Binder mutations against the phosphocarrier protein HPr

The starting design is an 88-residue minibinder that rests its fourth and fifth helices, and the loop between them, against the phosphocarrier protein HPr from Bacillaceae. Every structure and outcome described here is computed rather than measured.

Target sequence: MESTEHFSIAQNFSSKKVFQLVSVANQFESNILIELNEKKLNAKSLLSVGMLHGLNGRICVHAEGTDSKTALHELKRICLD

Starting binder: DVKRAVLDVFRNSDNPAFSEVVRMAGKDGGRAKKILSENFSEKDLNRALLAALKKMGVAPDDDEKFGAVYRMFKSIVDAAKRGEFRPQ

Here is the predicted structure of the unmutated complex.
Amino acid sequence: MESTEHFSIAQNFSSKKVFQLVSVANQFESNILIELNEKKLNAKSLLSVGMLHGLNGRICVHAEGTDSKTALHELKRICLD
Amino acid sequence: DVKRAVLDVFRNSDNPAFSEVVRMAGKDGGRAKKILSENFSEKDLNRALLAALKKMGVAPDDDEKFGAVYRMFKSIVDAAKRGEFRPQ
Repeated sequence: MESTEHFSIAQNFSSKKVFQLVSVANQFESNILIELNEKKLNAKSLLSVGMLHGLNGRICVHAEGTDSKTALHELKRICLD
Repeated sequence: DVKRAVLDVFRNSDNPAFSEVVRMAGKDGGRAKKILSENFSEKDLNRALLAALKKMGVAPDDDEKFGAVYRMFKSIVDAAKRGEFRPQ
């Protein structure tokens, strides 16, 4: 089951959001990819998600798995919070 | 010193291939690159990154310290993947 969300981040990603995003993403079984500026990032990897630190812009989040819809809702909430 | 802290994490990792990557980087960058690509999963690298952040005492909301440690760690890993890392 696949789900995709597009949304914009107006404020630069803080280190707190990087940690929260990774922590929450790891609670889901779905595979989760984040795309910003043509970079595809594994949402469960701190090394990967850390590339968002200090950036803003339009992002795409893609989730594949049985819990993909719930995963996207939670990650969107963190990104927009 | 951020670079020293990151290198110490590699040298003291419970994965001995990390210390070998640092040792070989000054001698044979191509061999260090091969060791890195063959012996380290993204999970291993993430464990090392977390260890570096912990060693430097980086609080989750400390944007400046997080950025410094993350960029140094990422720079070292990326250079090692290209066979160009120089530990000094």

On binder helix 4, Glu42 and Asn46 hydrogen bond to target Ser45, and Asn46 also bonds to the backbone of target Leu46 and Leu47. Binder Leu45, Leu49, Leu50 and Leu53 cover a hydrophobic patch formed by target Phe19, Leu46 and Leu47. Binder Pro60 and Asp63 make hydrogen bonds around target Ser15. On helix 5, binder Phe66 sits among target Ser15, Phe19, Leu46 and His53, while binder Tyr70, Phe73 and Lys74 gather around target Leu47.

Each variant is built on and compared with the best design so far, called the reference. All mutations are in the binder.

1. With p.Asp62Asn and p.Phe66Thr, the variant underperforms badly in silico. Loop residue Asp62 only grazes target Ser15, whereas Phe66 lies against target Phe19, Leu46 and His53. Trading that ring for a small polar side chain is the likelier cause, but the mutations come together and no reliable pose is predicted.

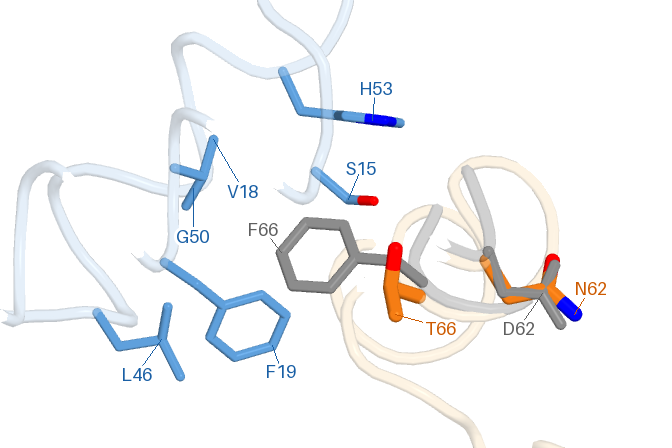
Mutations p.Phe66Thr and p.Asp62Asn laid onto the reference pose, with old side chains gray, new ones orange, and target residues including Ser15, Phe19 and His53 blue. Dashes in these pictures mark polar contacts in a single prediction; a bond that most other predictions lack is treated as absent in the text.

2. Pairing p.Phe66Val with p.Arg71Lys also underperforms by a wide margin in silico. Arg71 hardly reaches target His53, and lysine keeps its charge. Valine is hydrophobic but may be too short to replace the ring, though the binder's placement is too uncertain to check this.

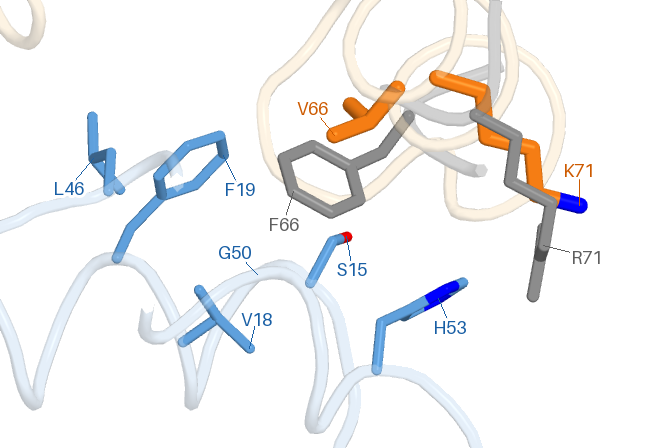
Mutations p.Phe66Val and p.Arg71Lys with target Phe19, Leu46 and His53.

3. The variant carrying p.Phe73Met and p.Lys74Leu underperforms in silico. Both original residues rest on target Leu47, and Lys74 also covers target Met51; their replacements merely brush Leu47. Lysine's long carbon chain can provide useful packing, so a more hydrophobic residue need not fit better.

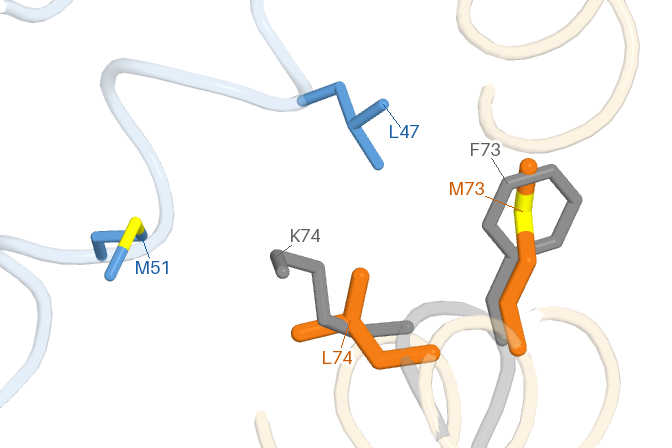
Mutations p.Phe73Met and p.Lys74Leu beside target Leu47 and Met51.

4. Together, p.Asn46Asp and p.Tyr70His outperform the reference in silico and are carried forward. Asp46 keeps asparagine's hydrogen bonds and adds packing against target Leu46; a carboxylate should suit the backbone NH groups there. His70 loses tyrosine's bond to the target Met51 backbone but retains the one to Leu47, along with the packing. Binder Glu42 now also bonds to target Asn42, and binder Phe66 reaches target Val18. Neither mutation can take the credit alone.

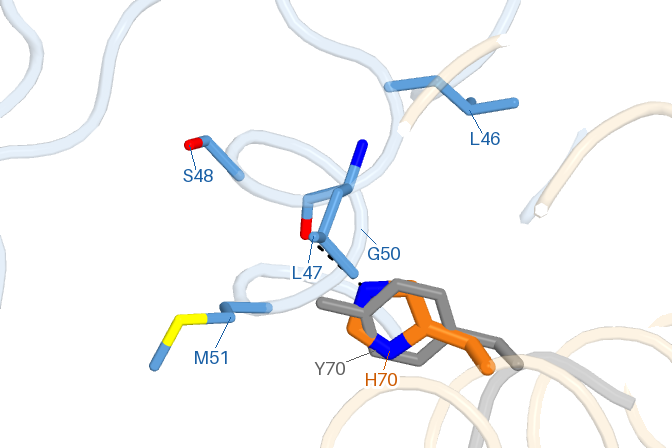
Mutation p.Tyr70His with target Leu47, Gly50 and Met51.

5. Adding p.Val6Ile and p.Ser19Ala gives a variant that outperforms in silico and becomes the reference. These positions, in binder helices 1 and 2, have no persistent contact with HPr before or after. An effect on the binder's own fold is possible, but the contacts do not explain the gain.

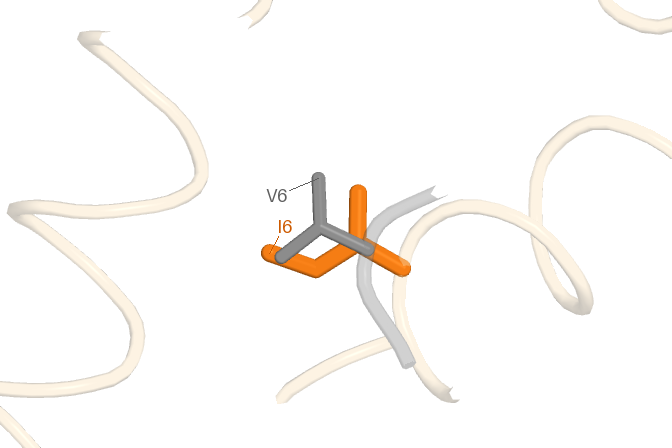
Mutation p.Val6Ile, with no target residue close enough to draw.

6. On its own, p.Phe66Val underperforms severely in silico. Valine still meets target Ser15 and Phe19 but loses Val18, Leu46, Gly50 and His53. The backbone bond from binder Pro60 to target Lys16 also disappears. This isolates position 66 and suggests that its ring both spans the target surface and steadies the neighboring binder loop.

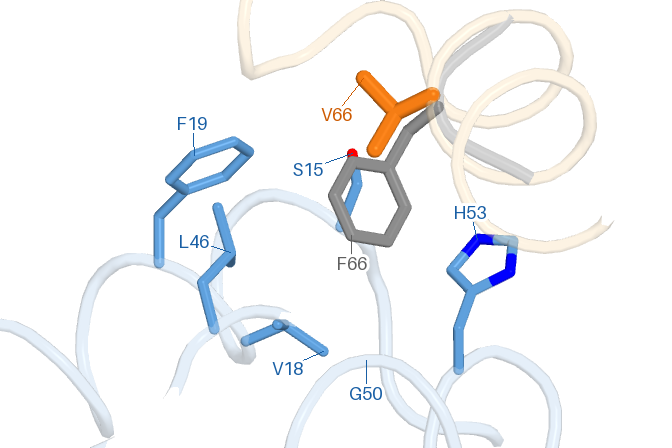
Mutation p.Phe66Val among target Ser15, Val18, Phe19, Leu46, Gly50 and His53.

7. The p.Glu42Gln variant performs about level with the reference in silico and is not kept. Glutamine loses the hydrogen bond to target Ser45 but still bonds to target Asn42 and lies against both. The negative charge therefore seems dispensable here.

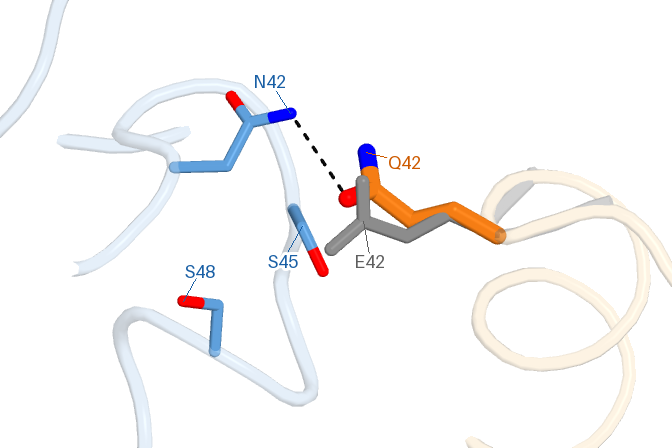
Mutation p.Glu42Gln near target Asn42, Ser45 and Ser48.

8. Combining p.Leu49Phe and p.Phe66Leu underperforms heavily in silico. Phe49 touches target Leu46 and Leu47 as leucine does, but Leu66 gives up target Val18, Leu46 and Gly50. Binder Leu45 also loses its packing against target Leu47, and binder Asp63 against target Ser14. Leucine probably cannot cover what a flat ring does, although extra bulk at position 49 may contribute.

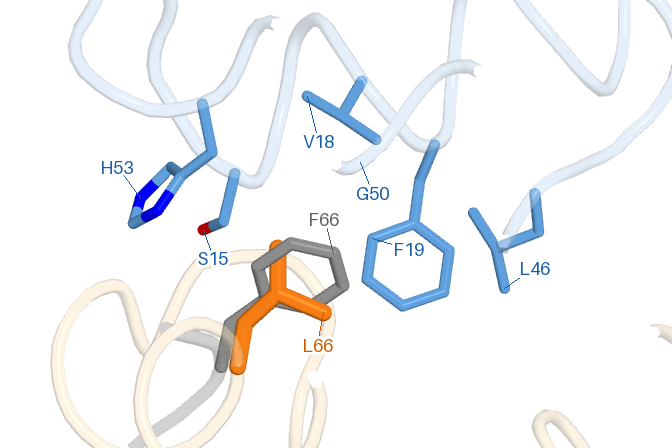
Mutation p.Phe66Leu with target Val18, Phe19, Leu46 and His53.

9. With p.Glu42Pro and p.Leu53Ala, the design greatly underperforms in silico. Pro42 loses contact with target Asn42 and Ser45, and Ala53 falls short of target Phe19. A new bond from binder Asp63 to target Ser15 apparently cannot offset losses at both ends of helix 4.

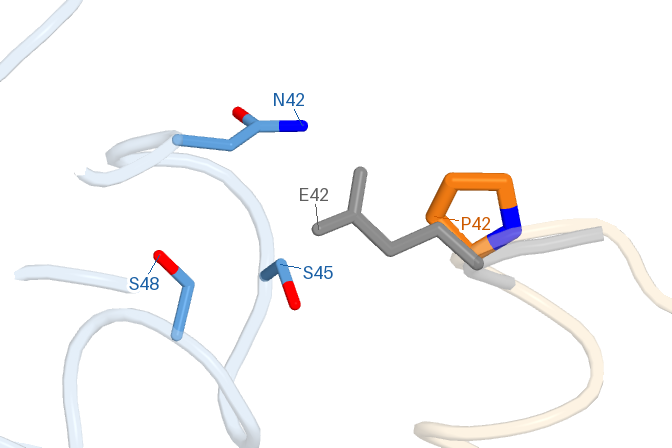
Mutation p.Glu42Pro near target Asn42, Ser45 and Ser48.

10. Mutation p.Asp63Glu roughly matches the reference in silico, so Asp63 stays. The longer acid preserves the bonds to target His53 and the Ser15 backbone, and adds packing and a hydrogen bond with Ser15. Its greater flexibility may cancel the value of those extra contacts.

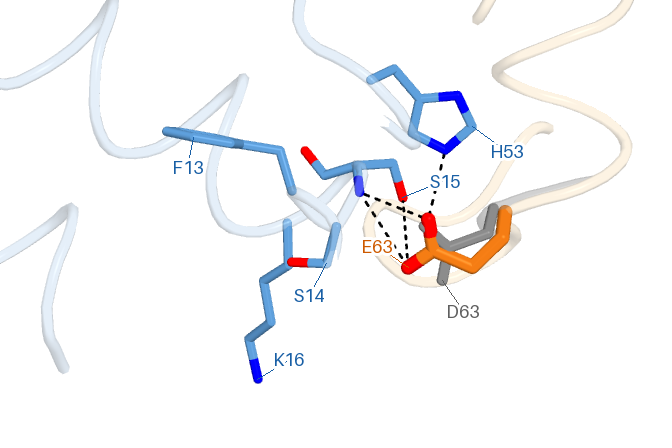
Mutation p.Asp63Glu beside target Ser14, Ser15 and His53.

11. The p.Asp46Gln and p.Gly67Ser variant underperforms sharply in silico. Gln46 holds on to target Leu46 but loses the bonds to target Ser45 and the Leu47 backbone, and binder Glu42 and Leu45 lose packing too. Position 67 only skims target His53 either way, while binder Asp63 gains contacts. Glutamine is plausibly too long for the site aspartate occupies, though its effect is not isolated.

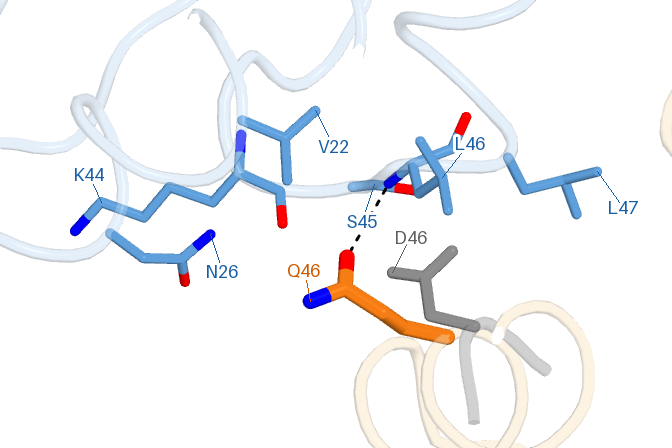
Mutation p.Asp46Gln with target Ser45, Leu46 and Leu47.

12. Introducing p.Met24Ala with p.Glu42Gln leaves performance essentially unchanged in silico, and neither is kept. Position 24, in helix 2, makes no lasting target contact in either form. Gln42 this time retains target Ser45 and loses Asn42, suggesting that this polar edge accepts alternative arrangements.

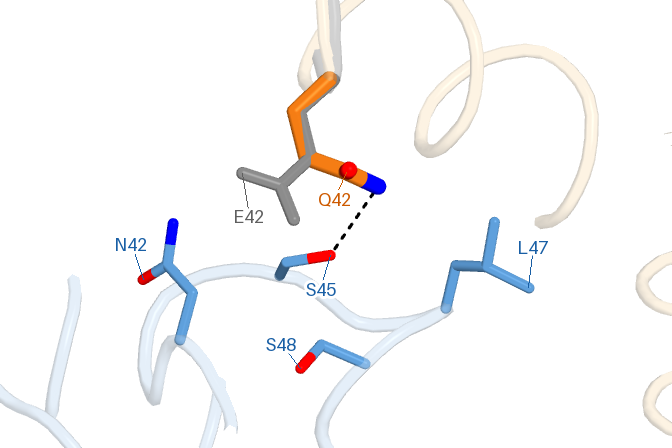
Mutation p.Glu42Gln with target Asn42, Ser45, Leu47 and Ser48.

13. The combination of p.Leu49Val and p.Phe66His underperforms by a large margin in silico. Valine shortens a side chain that rests on target Leu46 and Leu47, while histidine puts a smaller, polar ring where Phe66 meets a largely hydrophobic surface. Either could hurt, and there is no dependable pose from which to read new contacts.

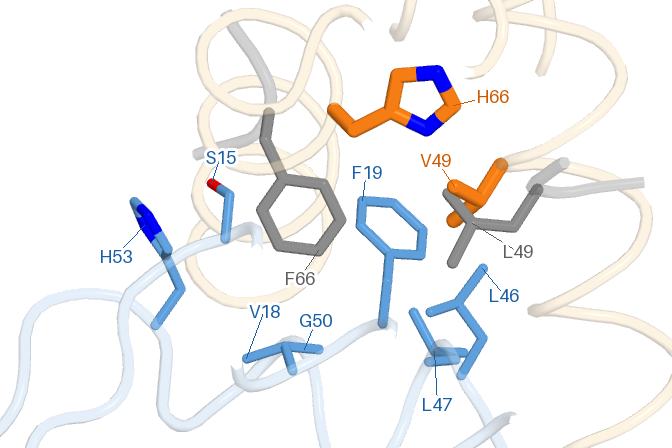
Mutations p.Leu49Val and p.Phe66His with target Phe19, Leu46, Leu47 and His53.

14. Mutation p.Phe40Ile outperforms in silico and joins the reference. Neither side chain at this loop position engages HPr consistently, and the interface change is a lost bond between binder Glu42 and target Ser45. The contacts leave the improvement unexplained.

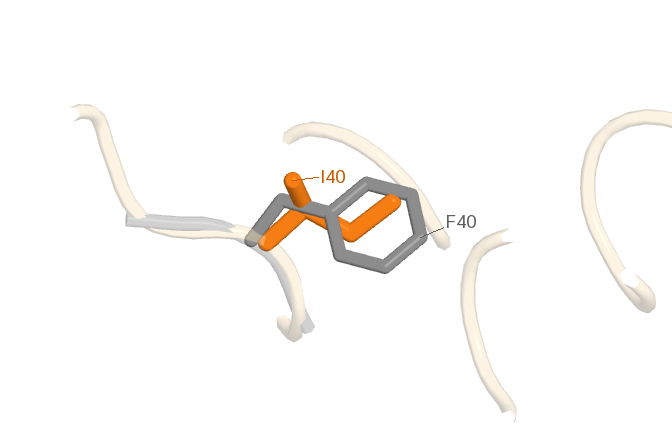
Mutation p.Phe40Ile, with no target residue near enough to show.

15. With p.Leu45Ile and p.Leu53Ile, the variant is about on par in silico, and the reference stands. Ile53 still meets target Phe19, but Ile45 only grazes target Leu47, and binder Glu42 and Pro60 lose some packing. Preserving size and hydrophobicity seems enough for this pair.

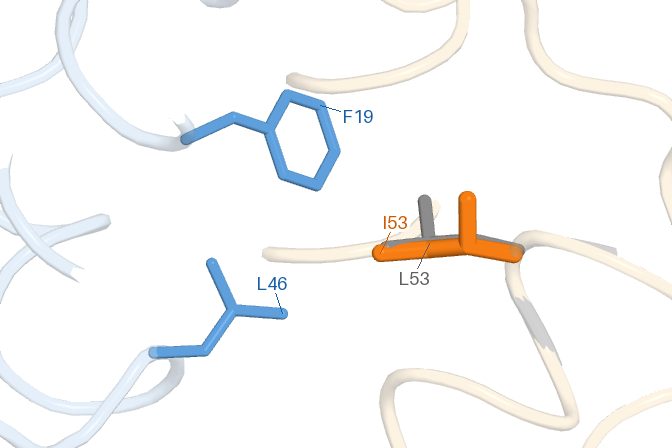
Mutation p.Leu53Ile beside target Phe19 and Leu46.

16. The p.Leu53Glu variant underperforms in silico. Glutamate gives up leucine's contact with target Phe19, and binder Pro60 slips off the same ring. A charged group probably prefers water to this nonpolar surface.

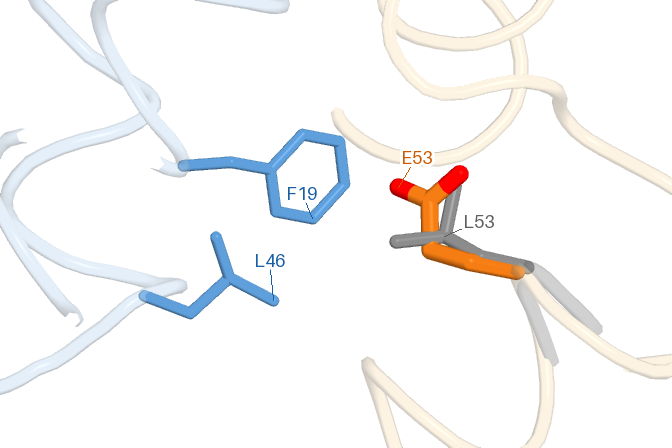
Mutation p.Leu53Glu beside target Phe19 and Leu46.

The best design overall is variant 14, which carries p.Val6Ile, p.Ser19Ala, p.Phe40Ile, p.Asn46Asp and p.Tyr70His. It far outperforms the start in silico, and its interface is predicted with confidence.

Final binder: DVKRAILDVFRNSDNPAFAEVVRMAGKDGGRAKKILSENISEKDLDRALLAALKKMGVAPDDDEKFGAVHRMFKSIVDAAKRGEFRPQ

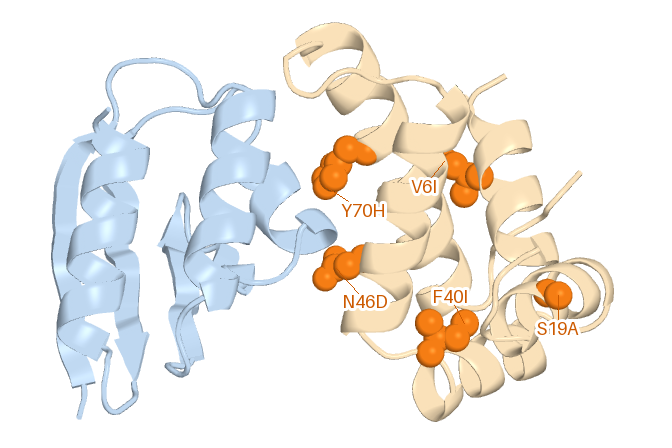
The final complex, with the target pale blue, the binder pale orange and side chains that differ from the start as orange spheres.

The predictions favor a binder that covers HPr's hydrophobic patch at Phe19, Leu46, Leu47 and Met51. The clearest preference is phenylalanine at binder position 66: every variant with threonine, valine, leucine or histidine there does far worse, although only valine is tested alone. Around it, the favored design places Leu53 on target Phe19, and Leu45, Leu49, His70, Phe73 and Lys74 on target Leu47. Isoleucine is tolerated at binder positions 45 and 53.

Among polar contacts, the predictions favor a short hydrogen bond acceptor at binder position 46, facing target Ser45 and the adjoining backbone, with Asp46 alongside His70 the best pairing tried. The edges are more forgiving, accepting glutamate or glutamine at binder position 42 and either acid at 63. Binder Ile6 with Ala19, and Ile40, are favored without steady target contact. The predictions argue against shrinking binder Phe66 or putting an acid at position 53. On the weaker evidence of paired mutations, they also discourage binder Gln46, Pro42 with Ala53, and Met73 with Leu74.